The target is a putative pterin-4-alpha-carbinolamine dehydratase from Actinomycetota. Its binding site combines the edge of a β-strand, the face of a neighbouring helix and a histidine-rich patch.

Target sequence: MADLIDGGRLAAWTAGRAWAQREGGLEREWTFPDFAAALEFVNAVGGLAEAQGHHPDIHLHDWNRVGLRLRTHSAGGITDHDLELAERVDELQDRPDGAG

The starting minibinder, 77 residues long: PADPPRPMRIDIELGGPDAPEFYRILIEPDGRVTVSIDSRDGRTLEIREVDTRNAPTVSEKINAGVAAVRRLAAARA

The binder's first strand began paired with the target's strand at Ile58 and Leu60, while its helix lay against target Leu39, Asn43, Gly46 and Glu50. Nothing was measured experimentally; all structures and binding effects are computational predictions.

## Round 1: Glu13 to Arg

If I had to sum up the prediction for Glu13 to Arg in a word, it'd be worse. On the binder's strand, glutamate had hydrogen-bonded to target His59 and rested against His59 and His61, whereas arginine made only backbone bonds. Binder Arg9 also lost its backbone bond to target Ile58, and Met8 and Val58 lost some packing, so the cost may have come from this wider loosening.

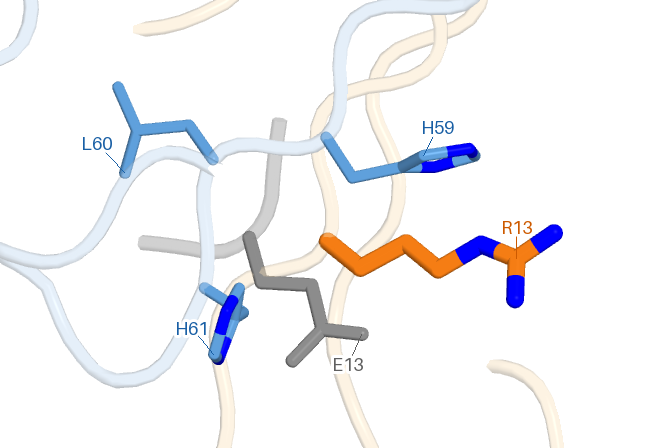
Binder Glu13 to Arg beside target His59, Leu60 and His61, with the old side chain gray, the new one orange and target residues blue. The close-ups each come from a single predicted structure, whose polar contacts are dashed; the text counts only contacts that most of the models share.

## Round 2: Arg9 to Asp

With Arg9 to Asp in place, predicted binding fell. This strand position kept its backbone bond to target Ile58, but binder Met8 slipped off target Ala49 and Pro56. I suspect the new carboxylate was repelled by nearby target Asp57.

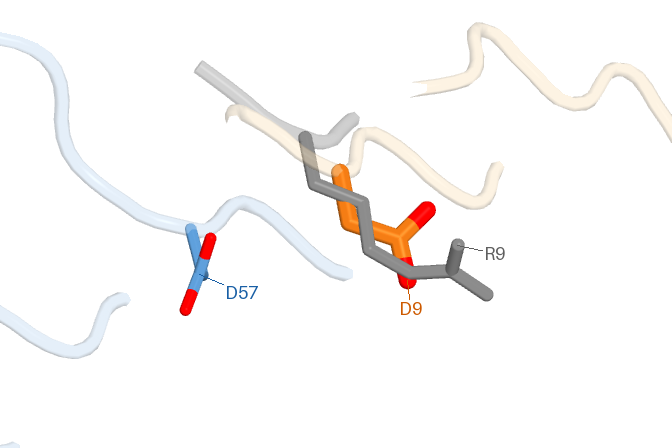
Binder Arg9 to Asp beside target Asp57.

## Round 3: Ile12 to Val

Ile12 to Val, applied to the starting design, yielded a looser predicted binder. Valine still reached from the strand to target Leu60, while binder Met8 lost target Ala49. Being a carbon shorter, valine probably filled this hydrophobic spot less well.

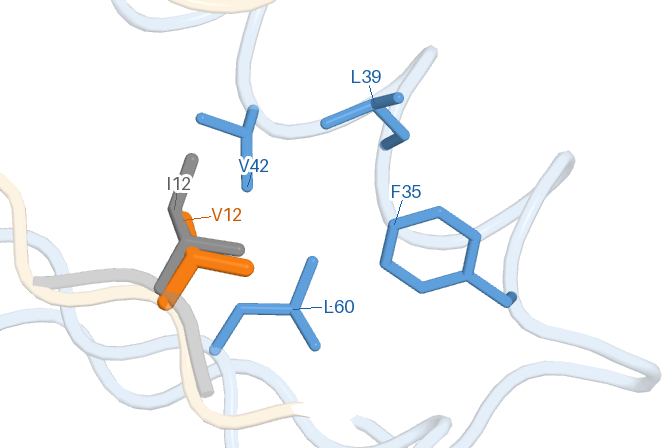
Binder Ile12 to Val among target Phe35, Leu39, Val42 and Leu60.

## Round 4: Ile12 to Trp, Val58 to Met

After Ile12 to Trp and Val58 to Met, the binder was predicted to hold the target more tightly than the starting design did. Tryptophan kept target Leu60 and added Phe35, a natural partner for a large aromatic ring. On the binder's helix, methionine still covered target Gly46 and Glu50, though the backbone bond to Glu50 disappeared.

The whole binder shifted, giving its Asp3 hydrogen bonds to target Ser74 and its Arg6 a salt bridge to target Asp57. Better hydrophobic filling is a plausible explanation, but neither mutation was tested alone. Both were carried forward in what became the current lead.

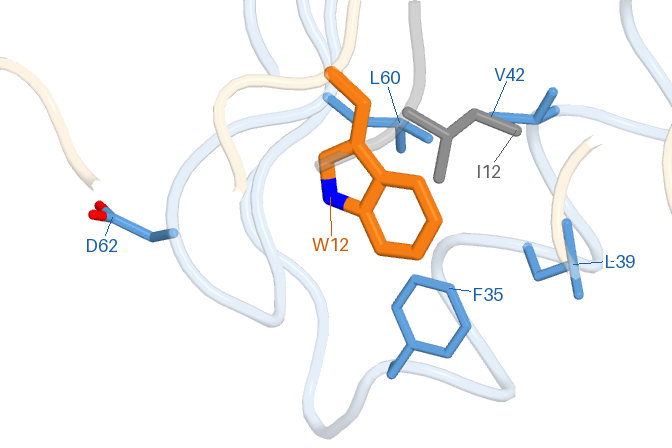
Binder Ile12 to Trp among target Phe35, Leu39, Val42, Leu60 and Asp62.

## Round 5: Met58 to Pro, Ile62 to Leu

With Met58 to Pro and Ile62 to Leu, computed binding came out far weaker than for the current lead. Met58 had lain against target Gly46 and Glu50, and Ile62 against Val42 and Asn43. The mutant could not be placed reliably on the target, leaving no new contacts to interpret. Proline lacks methionine's reach and leucine branches differently from isoleucine, so either could have spoiled the fit between the helices.

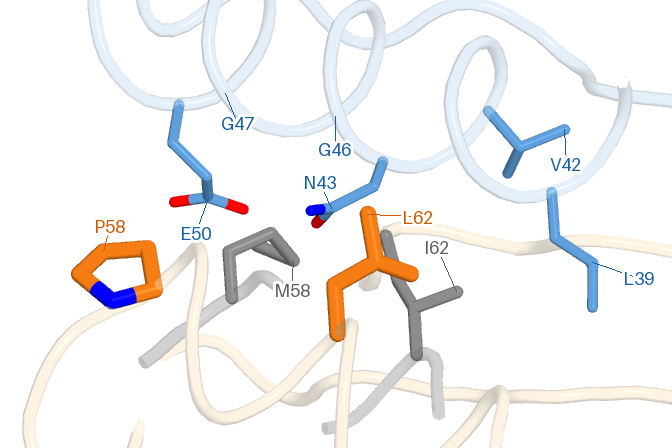
Binder Met58 to Pro and Ile62 to Leu, with target Leu39, Val42, Asn43, Gly46, Gly47 and Glu50.

## Round 6: Ala2 to Met, Met58 to Lys

In a word, the prediction for Ala2 to Met with Met58 to Lys was worse. In the binder's N-terminal loop, alanine had touched target His81, but methionine found no lasting partner. Lysine stayed against target Glu50, without a salt bridge, and lost Gly46. New packing elsewhere on target Trp63 apparently did not compensate, and either mutation could have been responsible.

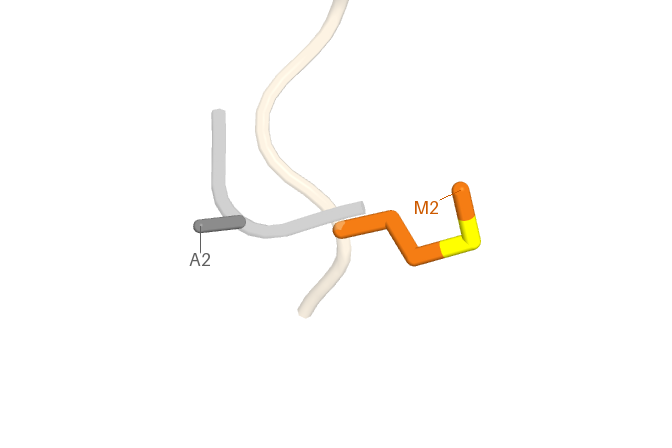
Binder Ala2 to Met, with the old binder overlaid on the new pose and no target residue near enough to draw.

## Round 7: Val66 to Asp

With Val66 to Asp in place, predicted binding fell steeply. From the binder's helix, valine had packed against target Phe35; aspartate only grazed Phe35 and Leu39. The likely problem was putting a charge, which needs water or polar partners, against a hydrophobic patch.

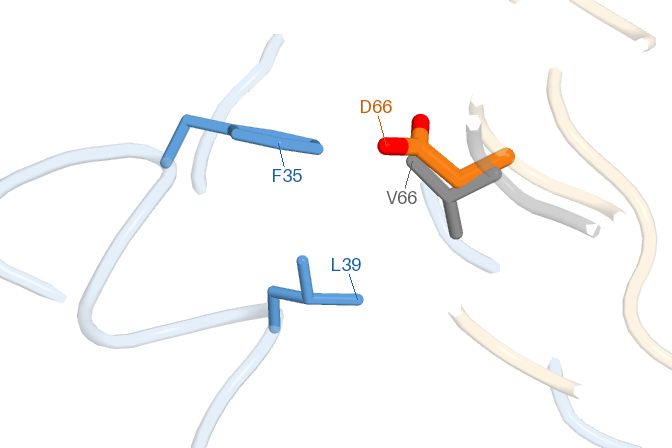
Binder Val66 to Asp beside target Phe35 and Leu39.

## Round 8: Pro5 to Asp

Pro5 to Asp, applied to the current lead, yielded a tighter predicted binder. Neither residue at this loop position made a persistent target contact. However, binder Ala2 gained target His54, and binder Asp3 settled against target His73 and hydrogen-bonded to its backbone. Removing proline's rigid ring may have let the loop fit better. The mutation was kept, joining Trp12 and Met58 in the current lead.

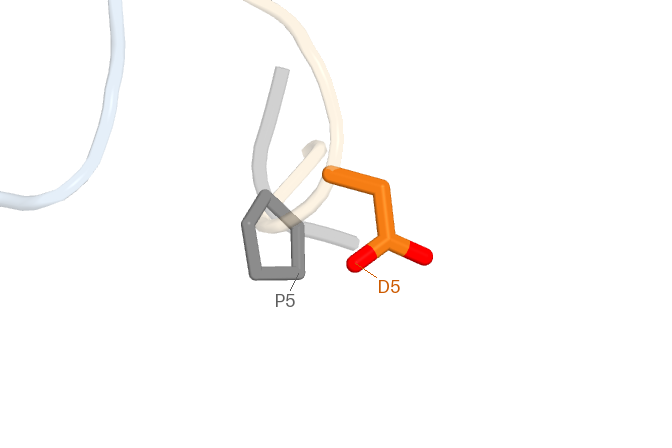
Binder Pro5 to Asp, with no target residue near enough to draw.

## Round 9: Arg6 to Gln, Arg9 to Asn

After Arg6 to Gln and Arg9 to Asn, the modelled binder held on more loosely than the current lead did. Glutamine stayed against target His73 and bonded to the backbones of His55, Arg71 and His73, but binder Asp3 lost its hold on His73. Asparagine preserved the strand pairing while giving up the salt bridge that Arg9 by then made with target Asp57. The two effects cannot be separated, but new hydrogen bonds clearly did not guarantee a gain.

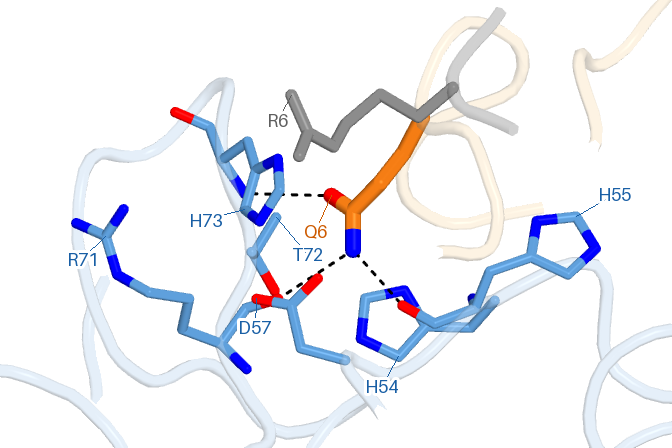
Binder Arg6 to Gln among target His54, His55, Asp57, Arg71, Thr72 and His73.

## Round 10: Asp3 to Ser, Asp11 to Asn

With Asp3 to Ser and Asp11 to Asn, predicted binding came out weaker than for the current lead. Asp3 had packed against target Thr72 and His73 and hydrogen-bonded to His73 and Ser74. Serine kept none of this, and binder Ala2 lost target His54 and His81. Asn11 retained the strand pairing and added contact with target His59, so release of the loop seems the likelier cause, though it was not isolated.

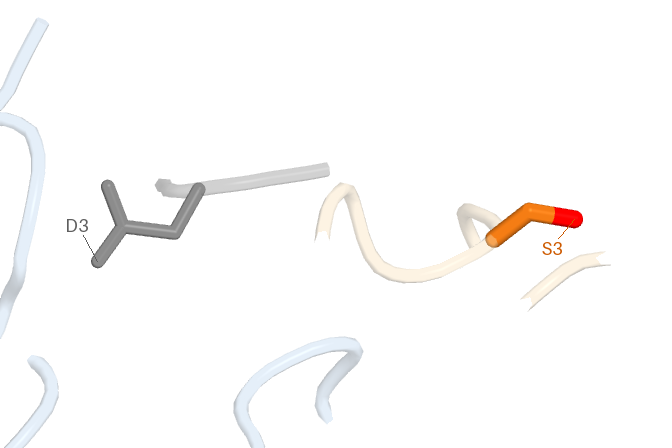
Binder Asp3 to Ser, with the old binder overlaid on the new pose and no target residue near enough to draw.

## Round 11: Ser59 to Pro

My one word for the predicted effect of Ser59 to Pro would be neutral. Both residues leaned on target Asn43. Proline often disrupts helices, but was perhaps tolerated because this position lies near the start of one. The current lead kept serine.

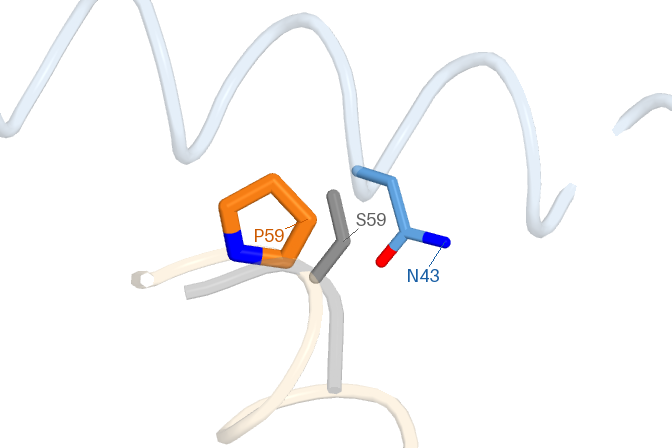
Binder Ser59 to Pro beside target Asn43.

## Round 12: Arg6 to Tyr, Ile10 to Val

With Arg6 to Tyr and Ile10 to Val in place, computed binding dropped. Like arginine, tyrosine bonded to and lay against target His73, and it added His55 and Asp57. On the strand, valine still touched target Ile58. These contacts do not explain the decline.

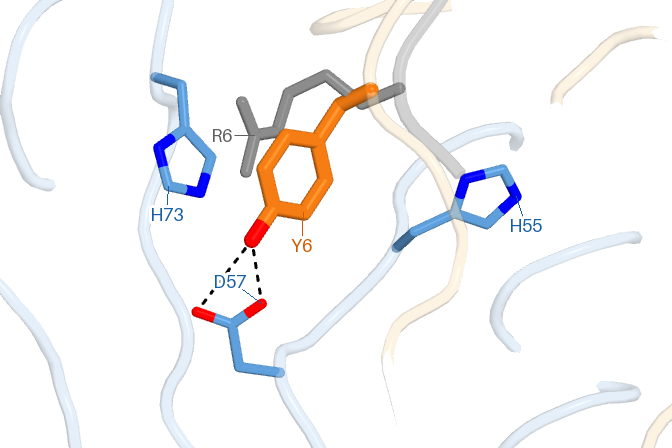
Binder Arg6 to Tyr beside target His55, Asp57 and His73.

## Round 13: Glu13 to Arg

Glu13 to Arg, applied this time to the current lead, yielded a binder predicted to be about equivalent, and was not kept. The side-chain contacts with target His59 and His61 vanished again, while the backbone bond to Leu60 survived. Unlike in round 1, nothing was lost elsewhere, suggesting that the remodelled interface could absorb the change.

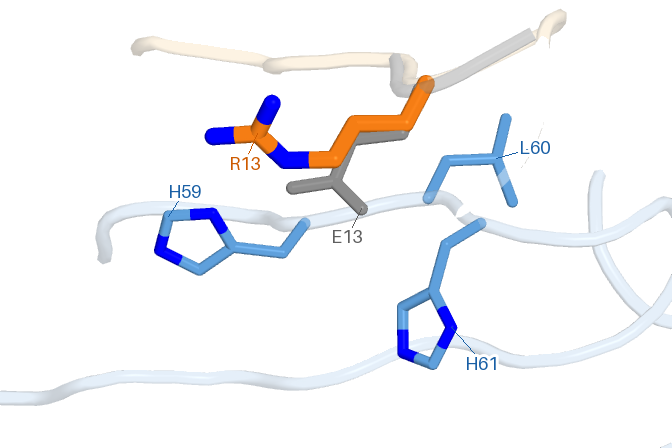
Binder Glu13 to Arg beside target His59, Leu60 and His61.

## Round 14: Arg9 to Gln

After Arg9 to Gln, the binder was expected to hold on about as tightly as the current lead, which stayed unchanged. Glutamine lost the salt bridge to target Asp57 but kept the backbone bond to Ile58. The bridge therefore looked dispensable, and its loss alone probably did not explain round 9.

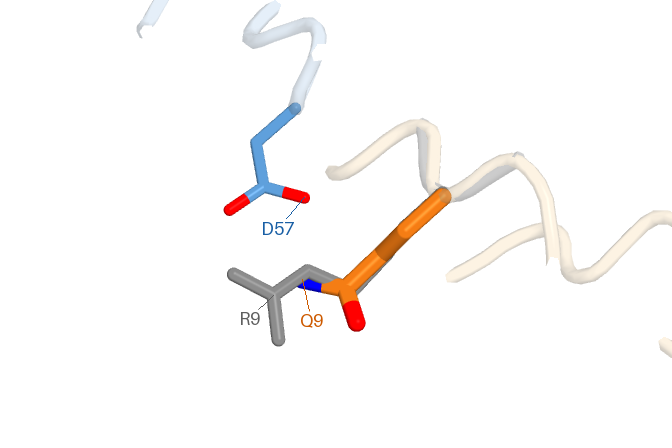
Binder Arg9 to Gln beside target Asp57.

## Round 15: Ile62 to Ser

With Ile62 to Ser, predicted binding came out far weaker than for the current lead. Isoleucine had fitted against target Val42 and Asn43, whereas serine merely brushed Asn43. A small polar side chain presumably left a gap between the helices.

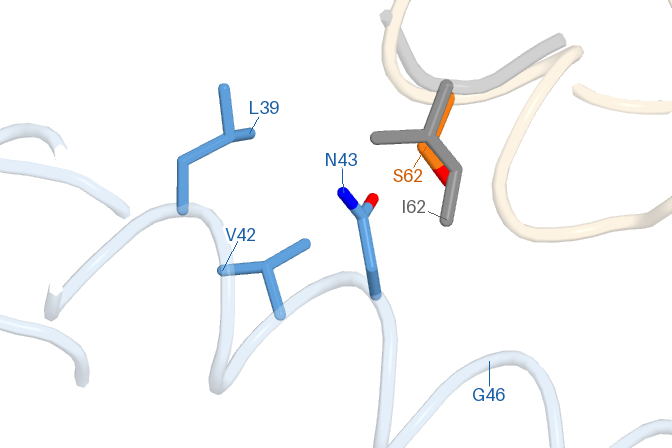
Binder Ile62 to Ser among target Leu39, Val42, Asn43 and Gly46.

## Round 16: Ser59 to Ala

Summed up in a word, the prediction for Ser59 to Ala was neutral. Alanine met target Asn43 as serine and proline had, suggesting that the hydroxyl added little. The mutation was not carried forward.

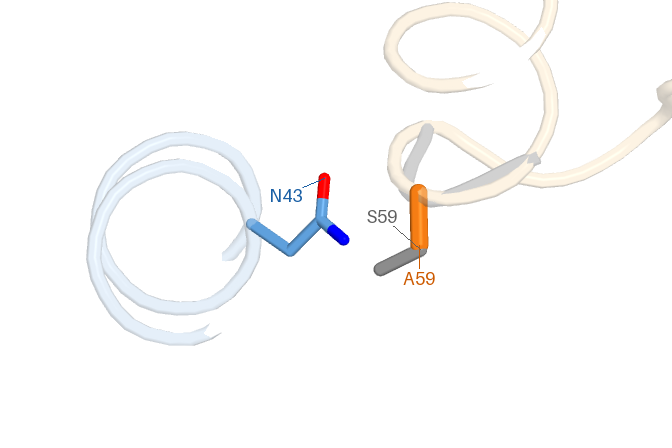
Binder Ser59 to Ala beside target Asn43.

## What the predictions favor

The best design came from round 8 and carried Pro5 to Asp, Ile12 to Trp and Val58 to Met. It was predicted to bind far better than the start, with a confidently modelled interface.

Final sequence: PADPDRPMRIDWELGGPDAPEFYRILIEPDGRVTVSIDSRDGRTLEIREVDTRNAPTMSEKINAGVAAVRRLAAARA

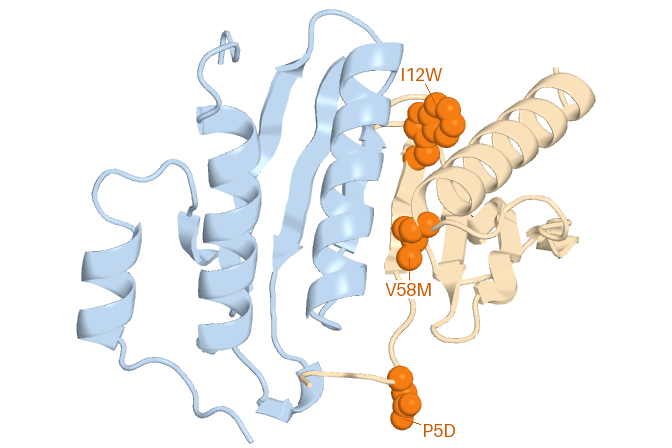
The final complex, with the target pale blue, the binder pale orange and side chains that differ from the start as orange spheres.

The predictions favor a binder that pairs the backbone of positions 9, 11 and 13 with target Ile58 and Leu60, then covers the target's helix with hydrophobic side chains. Those are Ile62 against target Val42 and Asn43, Val66 and a bulky Trp12 against Phe35, and Met58 across Gly46 and Glu50, with Trp12 and Met58 supported as a pair. In the binder's loop, they favor aspartate over proline at 5, with a small Ala2 by target His54 and His81, and hydrogen-bonding Asp3 and Arg6 around target His73.

Binder position 59 tolerated alanine or proline, 9 tolerated glutamine, and 13 accepted arginine only in the improved interface. The predictions argue against aspartate at 9, a smaller residue at 12 and changes that detach the loop. They argue most strongly against combining Pro58 with Leu62, and against trading hydrophobic packing for a small polar residue at 62 or a negative charge at 66.